Q: The target is a 4'-phosphopantetheinyl transferase family protein from an unclassified Curtobacterium.

Target sequence: MSLSHSAGLAVLAITPSSAKVGLDVEGVDSFDRVKRIASLAFSPRERAEDGDTTESVVARLAQTRRWCRKEAILKAARVGLATSMSGLEILDAYVQPARLSWPTAPADLPVTQVQLFDLEPEFVGKDHIGAVACVSADSYELQYVD

Starting minibinder: SIPLIFIIPVLLKSKGDIDIKPRVYYKDGIKHIHVKFGDGIEVDIEIDEKEDNIVKIEKRIDGQLVRLVNVDYDKDGNPKVTQKKYPYHPN

Folding the sequences together gives this model.
Amino acid sequence: MSLSHSAGLAVLAITPSSAKVGLDVEGVDSFDRVKRIASLAFSPRERAEDGDTTESVVARLAQTRRWCRKEAILKAARVGLATSMSGLEILDAYVQPARLSWPTAPADLPVTQVQLFDLEPEFVGKDHIGAVACVSADSYELQYVD
Amino acid sequence: SIPLIFIIPVLLKSKGDIDIKPRVYYKDGIKHIHVKFGDGIEVDIEIDEKEDNIVKIEKRIDGQLVRLVNVDYDKDGNPKVTQKKYPYHPN
Repeated sequence: MSLSHSAGLAVLAITPSSAKVGLDVEGVDSFDRVKRIASLAFSPRERAEDGDTTESVVARLAQTRRWCRKEAILKAARVGLATSMSGLEILDAYVQPARLSWPTAPADLPVTQVQLFDLEPEFVGKDHIGAVACVSADSYELQYVD
Repeated sequence: SIPLIFIIPVLLKSKGDIDIKPRVYYKDGIKHIHVKFGDGIEVDIEIDEKEDNIVKIEKRIDGQLVRLVNVDYDKDGNPKVTQKKYPYHPN
């Protein structure tokens, strides 16, 4: 299982015990730390996606989504805090499925088995972004229990 | 059948500080994770330690049960989630 909370929202993800799962939710308005950590958390290619296209609101949404996606994957992969977030690239922040590039992944992690899901905007609301990841050879779907 | 990831909201959205103080305890051989949020909201998660599986989630507001989630597992370990909701009556 995975539990995440931010800015008045708490969400739980449940899978079969054979699947590894990670979940992250973030309040968009309270996500000012992205500016403080962008050089540490985002790769040059990821930052280039943000620079030319948007108002600050749109850029903040994309950065928040990228952060949630990375956190979900890192939690599902069971990697420690010392793992470089910039080495895990999530390109095309506005698109599903996300383009995942992780050449520095742990040797025992089957990167091709990483599945990434954005939480529906209707579920988390306009003030939050959320993502779920799992590591499994089986293809999963989300079921909301609202 | 397609395997599922169940996504369960456990806290209503609030604009206040969230004071999360998770407490782990055992009652009648069942592991409980109890999370107390702000605004009188409490969530209790029951875990079958033999399988390390969540089997029940209870949400209470001011001590009143407002949501019950039961999780049953089939022979392949796939969770089957059911829920029941109860009205909240502030006093």

A: All structures and outcomes here are computed predictions, not laboratory measurements.

Q: With the starting design as the template, is the I18M variant predicted to bind more strongly?

A: No, it appears comparable, so the template stays. Neither isoleucine nor methionine at this binder loop position keeps steady contact with the target.

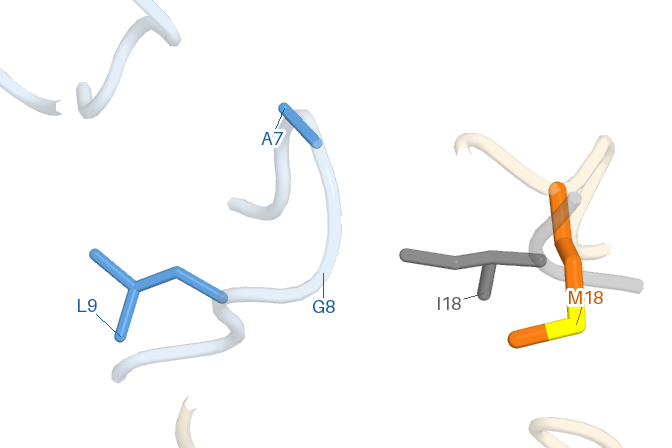
I18M near target Ala7, Gly8 and Leu9, with the old side chain gray, the new one orange and target residues blue. In every panel, a dashed line is a polar contact in that particular model; only those that persist from model to model count as bonds in the text.

Q: Up, down or flat: how does P3Q affect predicted binding?

A: Up, by a lot, and this becomes the template. In the binder's first strand, Gln3 keeps proline's packing against target Tyr140 and backbone hydrogen bond with Glu141, adding contact with target Asp138 and a backbone bond with Ser139. Unlike proline, glutamine has a backbone NH to donate, which probably extends the strand pairing. Binder Asn53 also gains a hydrogen bond to target Ser17.

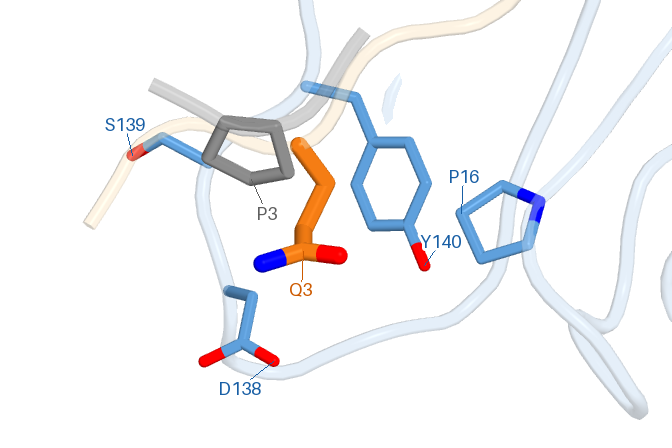
P3Q with target Asp138, Ser139 and Tyr140.

Q: Should I expect L11F, S14Y and I45W together to boost binding?

A: No, expect a steep decline. Binder Phe11 loses leucine's packing against target Ala10, and Trp45 gives up target Leu12, although Tyr14 gains a backbone bond with target Gly8. The larger rings may fit poorly, but no single swap can be blamed.

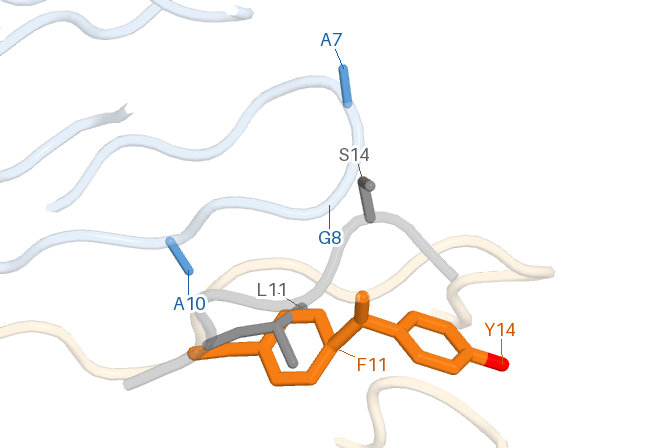
L11F and S14Y with target Ala7, Gly8 and Ala10.

Q: I'm thinking about F6A, K13R and F37Y. Worth it?

A: Probably not; binding is predicted to fall sharply. Binder Ala6 keeps its backbone bond but loses the ring that lies against target Ile14, Gln143 and Val145. Binder Tyr37 only grazes target Ala10, while Arg13 gains a backbone bond with target Gly8. Lost nonpolar packing is a plausible cause.

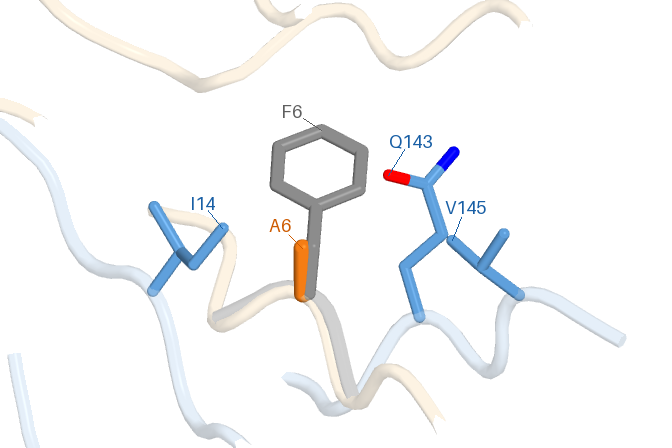
F6A with target Ile14, Gln143 and Val145.

Q: Does V71I reduce the binder's predicted affinity?

A: Yes, greatly. Both side chains, in the binder's sixth strand, touch target Ile14, so that contact doesn't explain it. Binder Phe6 loses its packing against that same residue, hinting that the extra carbon crowds its neighbors.

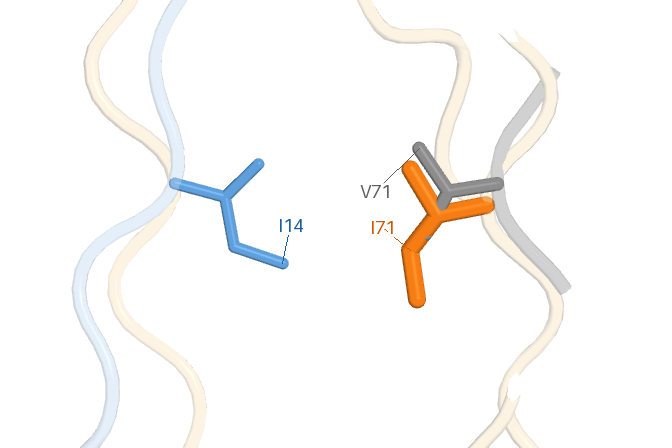
V71I with target Ile14.

Q: Is the I20L variant predicted to bind more strongly?

A: No, it appears to bind more weakly. Binder Ile20 rests against target His5 from a loop, and leucine loses that contact. The two are the same size, so branching probably matters.

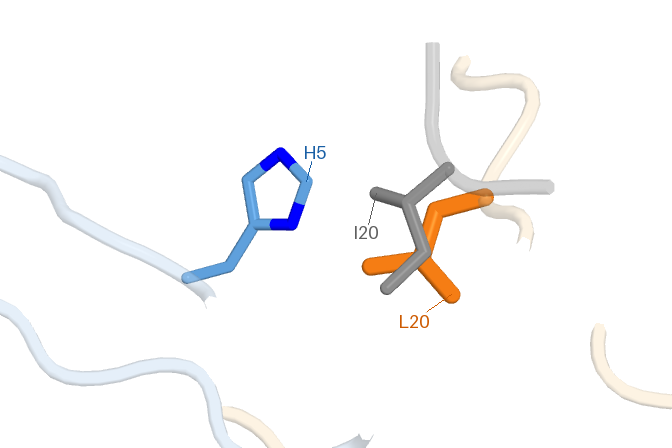
I20L with target His5.

Q: Up, down or flat: what is predicted for I8V, I20E and K85N together?

A: Far down. Binder Val8 retains isoleucine's contacts, but Glu20 leaves target His5, and Asn85 loses lysine's hydrogen bond to the backbone of target Asp146. Either loss could contribute.

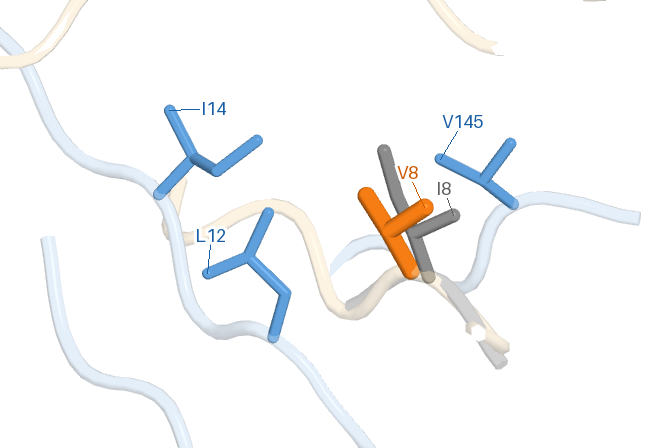
I8V with target Leu12, Ile14 and Val145.

Q: Should I expect I20Y to boost binding?

A: No, expect a large decline. Binder Tyr20 has no lasting contact with target His5, suggesting that a bulky ring cannot stand in for isoleucine's compact shape.

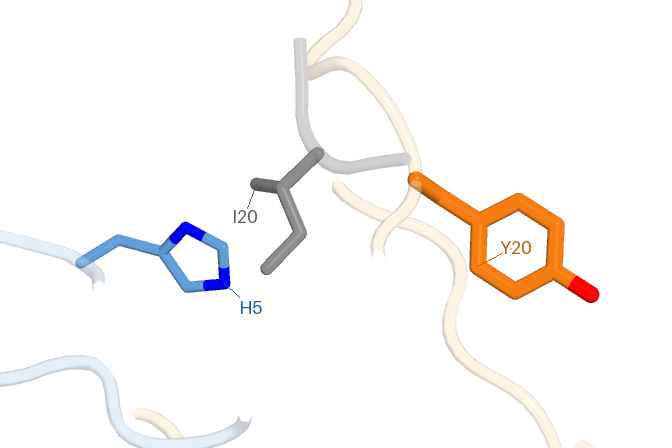
I20Y with target His5.

Q: Is I5A worth making?

A: Probably not; binding is predicted to fall. Binder Ala5 keeps the first strand's backbone bonds with target Glu141 and Gln143, but no longer reaches target Val21, Tyr140 and Leu142. Leaving that hydrophobic patch uncovered seems costly in this template.

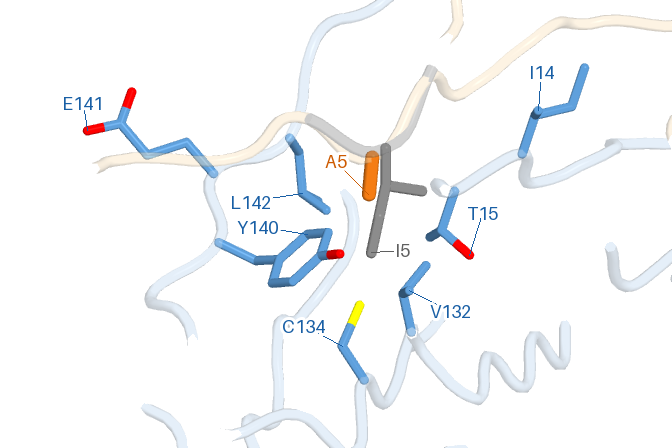
I5A with target Tyr140, Glu141 and Leu142.

Q: Does combining F6N, K13L and D52E reduce predicted affinity?

A: Yes, severely, and the binder shifts on the target. Binder Asn6 moves to target Phe123, abandoning Ile14, Gln143 and Val145. Binder Leu13 meets target Gly8 and Glu52 brushes target Ser17, while Gln3 loses its bond with target Ser139. Together the swaps appear to disturb the strand pairing.

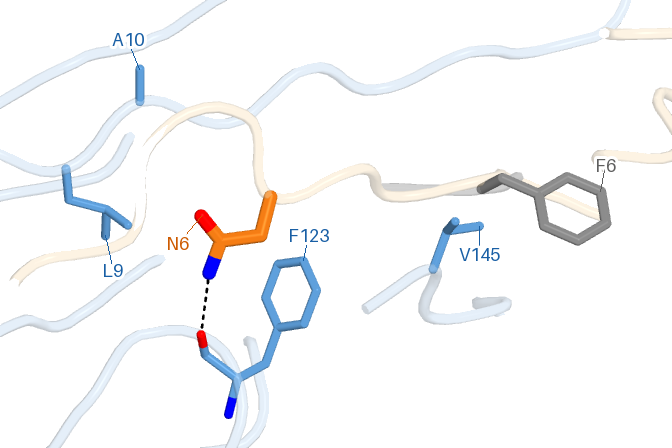
F6N with target Leu9, Ala10, Phe123 and Val145, the old binder overlaid on the new pose.

Q: Is the N53R variant predicted to bind more strongly?

A: No, it appears much weaker. Asn53, in the binder's fifth strand, touches and hydrogen-bonds to target Ser17. Arginine finds no stable partner, perhaps being too long for so close a contact.

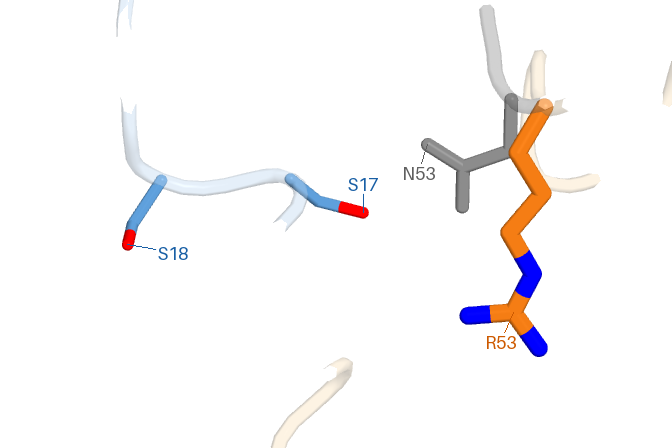
N53R with target Ser17 and Ser18.

Q: Up, down or flat: where does P9K send predicted binding?

A: Up, and it joins P3Q in the template. Binder Pro9 lies against target Phe123 and Asp146. Lysine gives up the latter, but touches target Leu9 and Phe123 and hydrogen-bonds to the Phe123 backbone. Its long, amine-tipped chain seems suited to both packing and bonding. Binder Leu12 also gains a backbone bond with target Gly8.

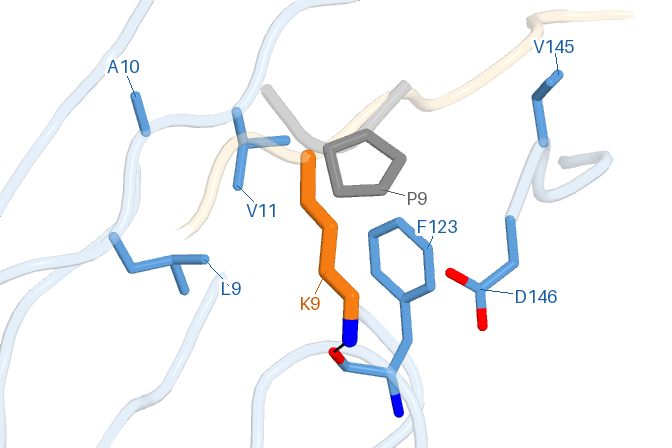
P9K with target Leu9, Phe123 and Asp146.

Q: Should I expect I5A to boost binding on this template?

A: No, expect a large decline. Binder Ala5 again loses target Val21, Tyr140 and Leu142. A new salt bridge between binder Lys9 and target Asp146 apparently doesn't compensate.

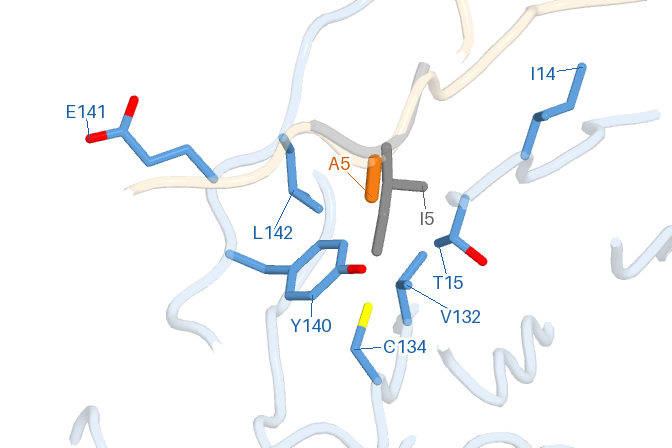
I5A beside target Tyr140, Glu141 and Leu142.

Q: I'm considering V10F. Worth it?

A: Not for binding; little change is expected, and the template stays. Binder Phe10 keeps valine's backbone bond with target Ala10 and adds packing there, so the backbone may be what counts at this strand position.

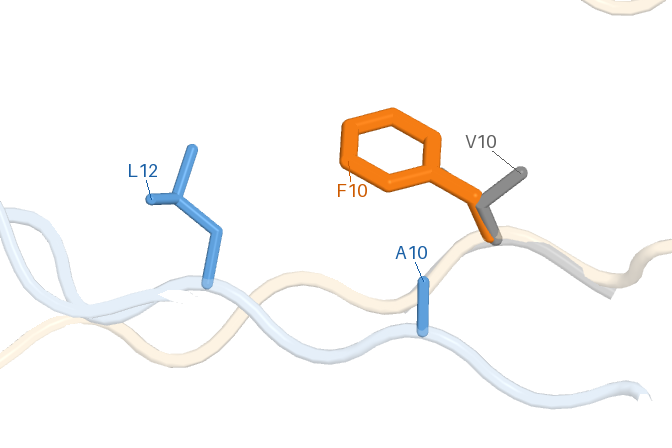
V10F with target Ala10 and Leu12.

Q: Does I20V reduce predicted affinity?

A: Yes, it does. Binder Val20 keeps isoleucine's branching but is a carbon shorter and only skims target His5, so reach probably matters too.

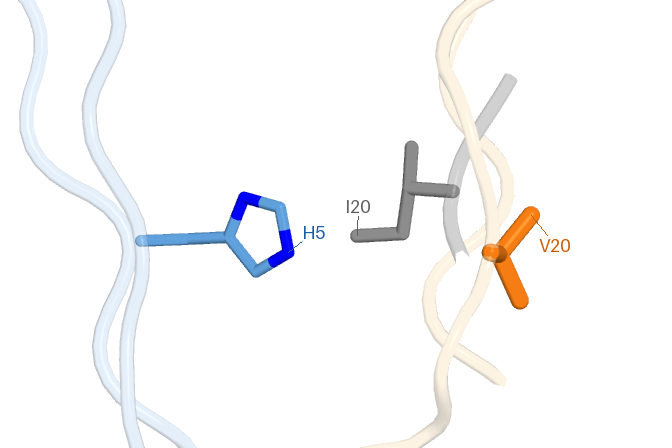
I20V with target His5.

Q: Is F6N alone predicted to strengthen binding?

A: No, it appears to weaken it greatly. Binder Asn6 keeps the backbone bond with target Ile14, but trades packing against target Gln143 and Val145 for a hydrogen bond to Gln143. A small polar group seems a poor substitute for the ring.

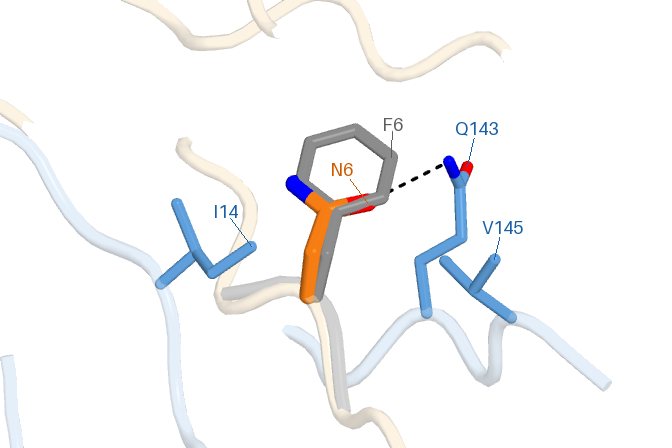
F6N with target Ile14, Gln143 and Val145.

Q: Up, down or flat: what is the prediction for I54L?

A: Flat, so the template stays. This side chain in the binder's fifth strand moves from target Met1 to Leu12 and Ile14, plausibly an even trade of hydrophobic contacts.

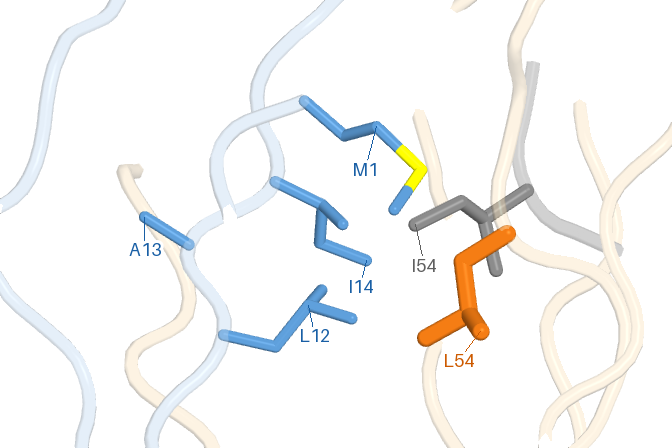
I54L with target Met1, Leu12 and Ile14.

Q: Should I expect I5A, G16K and E42D together to boost binding?

A: Yes, a boost is predicted, and all three enter the template. Binder Ala5 still loses its hydrophobic packing, and neither loop position 16 nor strand position 42 holds onto the target before or after. Binder Asp52 does gain contact with target Pro16 and Ser17. Since I5A alone does badly, one or both companion swaps presumably offset it, though the contacts don't show how.

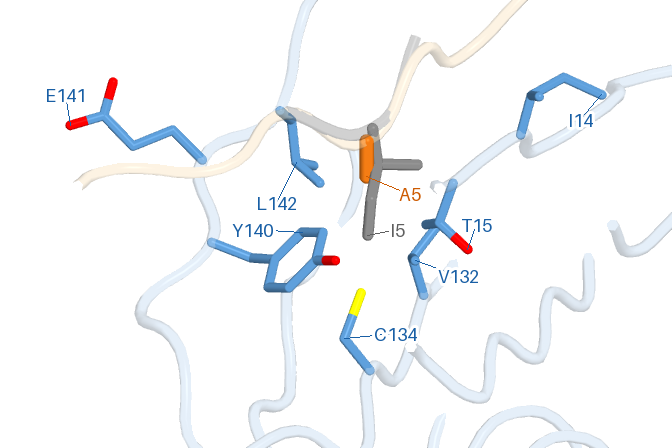
I5A near target Tyr140, Glu141 and Leu142.

Q: What about I2V, L12I and I20L? Worth it?

A: Probably not; a large drop in binding is predicted. Binder Val2 still touches target Glu141, but Ile12 loses the backbone bond with target Gly8, and position 20 moves from target Leu3 to His5. The loop may be rearranging, though the swaps' effects can't be separated.

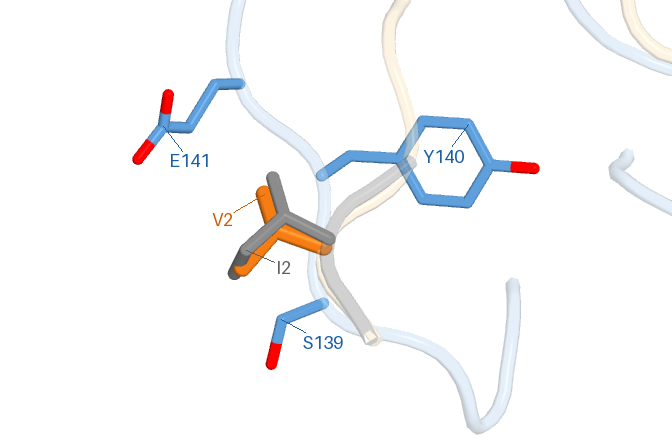
I2V with target Ser139, Tyr140 and Glu141.

Q: Which design comes out best overall?

A: The one carrying P3Q, I5A, P9K, G16K and E42D. It is predicted to bind far better than the start, with a confidently modelled interface.

Its sequence: SIQLAFIIKVLLKSKKDIDIKPRVYYKDGIKHIHVKFGDGIDVDIEIDEKEDNIVKIEKRIDGQLVRLVNVDYDKDGNPKVTQKKYPYHPN

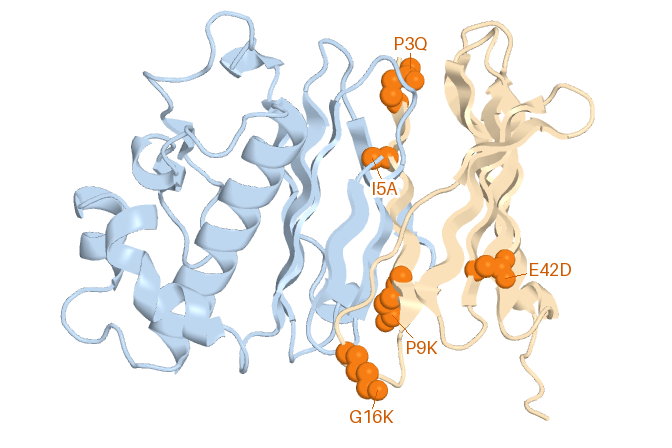
The final complex, with the target pale blue, the binder pale orange and side chains that differ from the start as orange spheres.

Q: What does this target want from a binder?

A: The predictions favor a first strand whose backbone pairs with two target stretches, Ser139 to Val145 and Ala10 to Ile14. Glutamine at binder position 3 and lysine at 9 each outperform proline, and in the best design Lys9 also forms a salt bridge with target Asp146.

Hydrophobic side chains flank that pairing. Binder Phe6 seems to need its ring, Ile8 covers target Leu12 and Val145, and Ile7, never varied, sits among target Leu119, Phe123, Val132, Leu142 and Tyr144. Away from that strand, the predictions favor isoleucine at binder position 20 over every replacement tried, and short polar residues, Asp52 and Asn53, near target Ser17.

They argue against small or polar residues at binder position 6, arginine at 53, isoleucine at 71, and aromatic rings added together at 11, 14 and 45. Alanine at 5 is favored only alongside G16K and E42D; without them, isoleucine is the better predicted choice.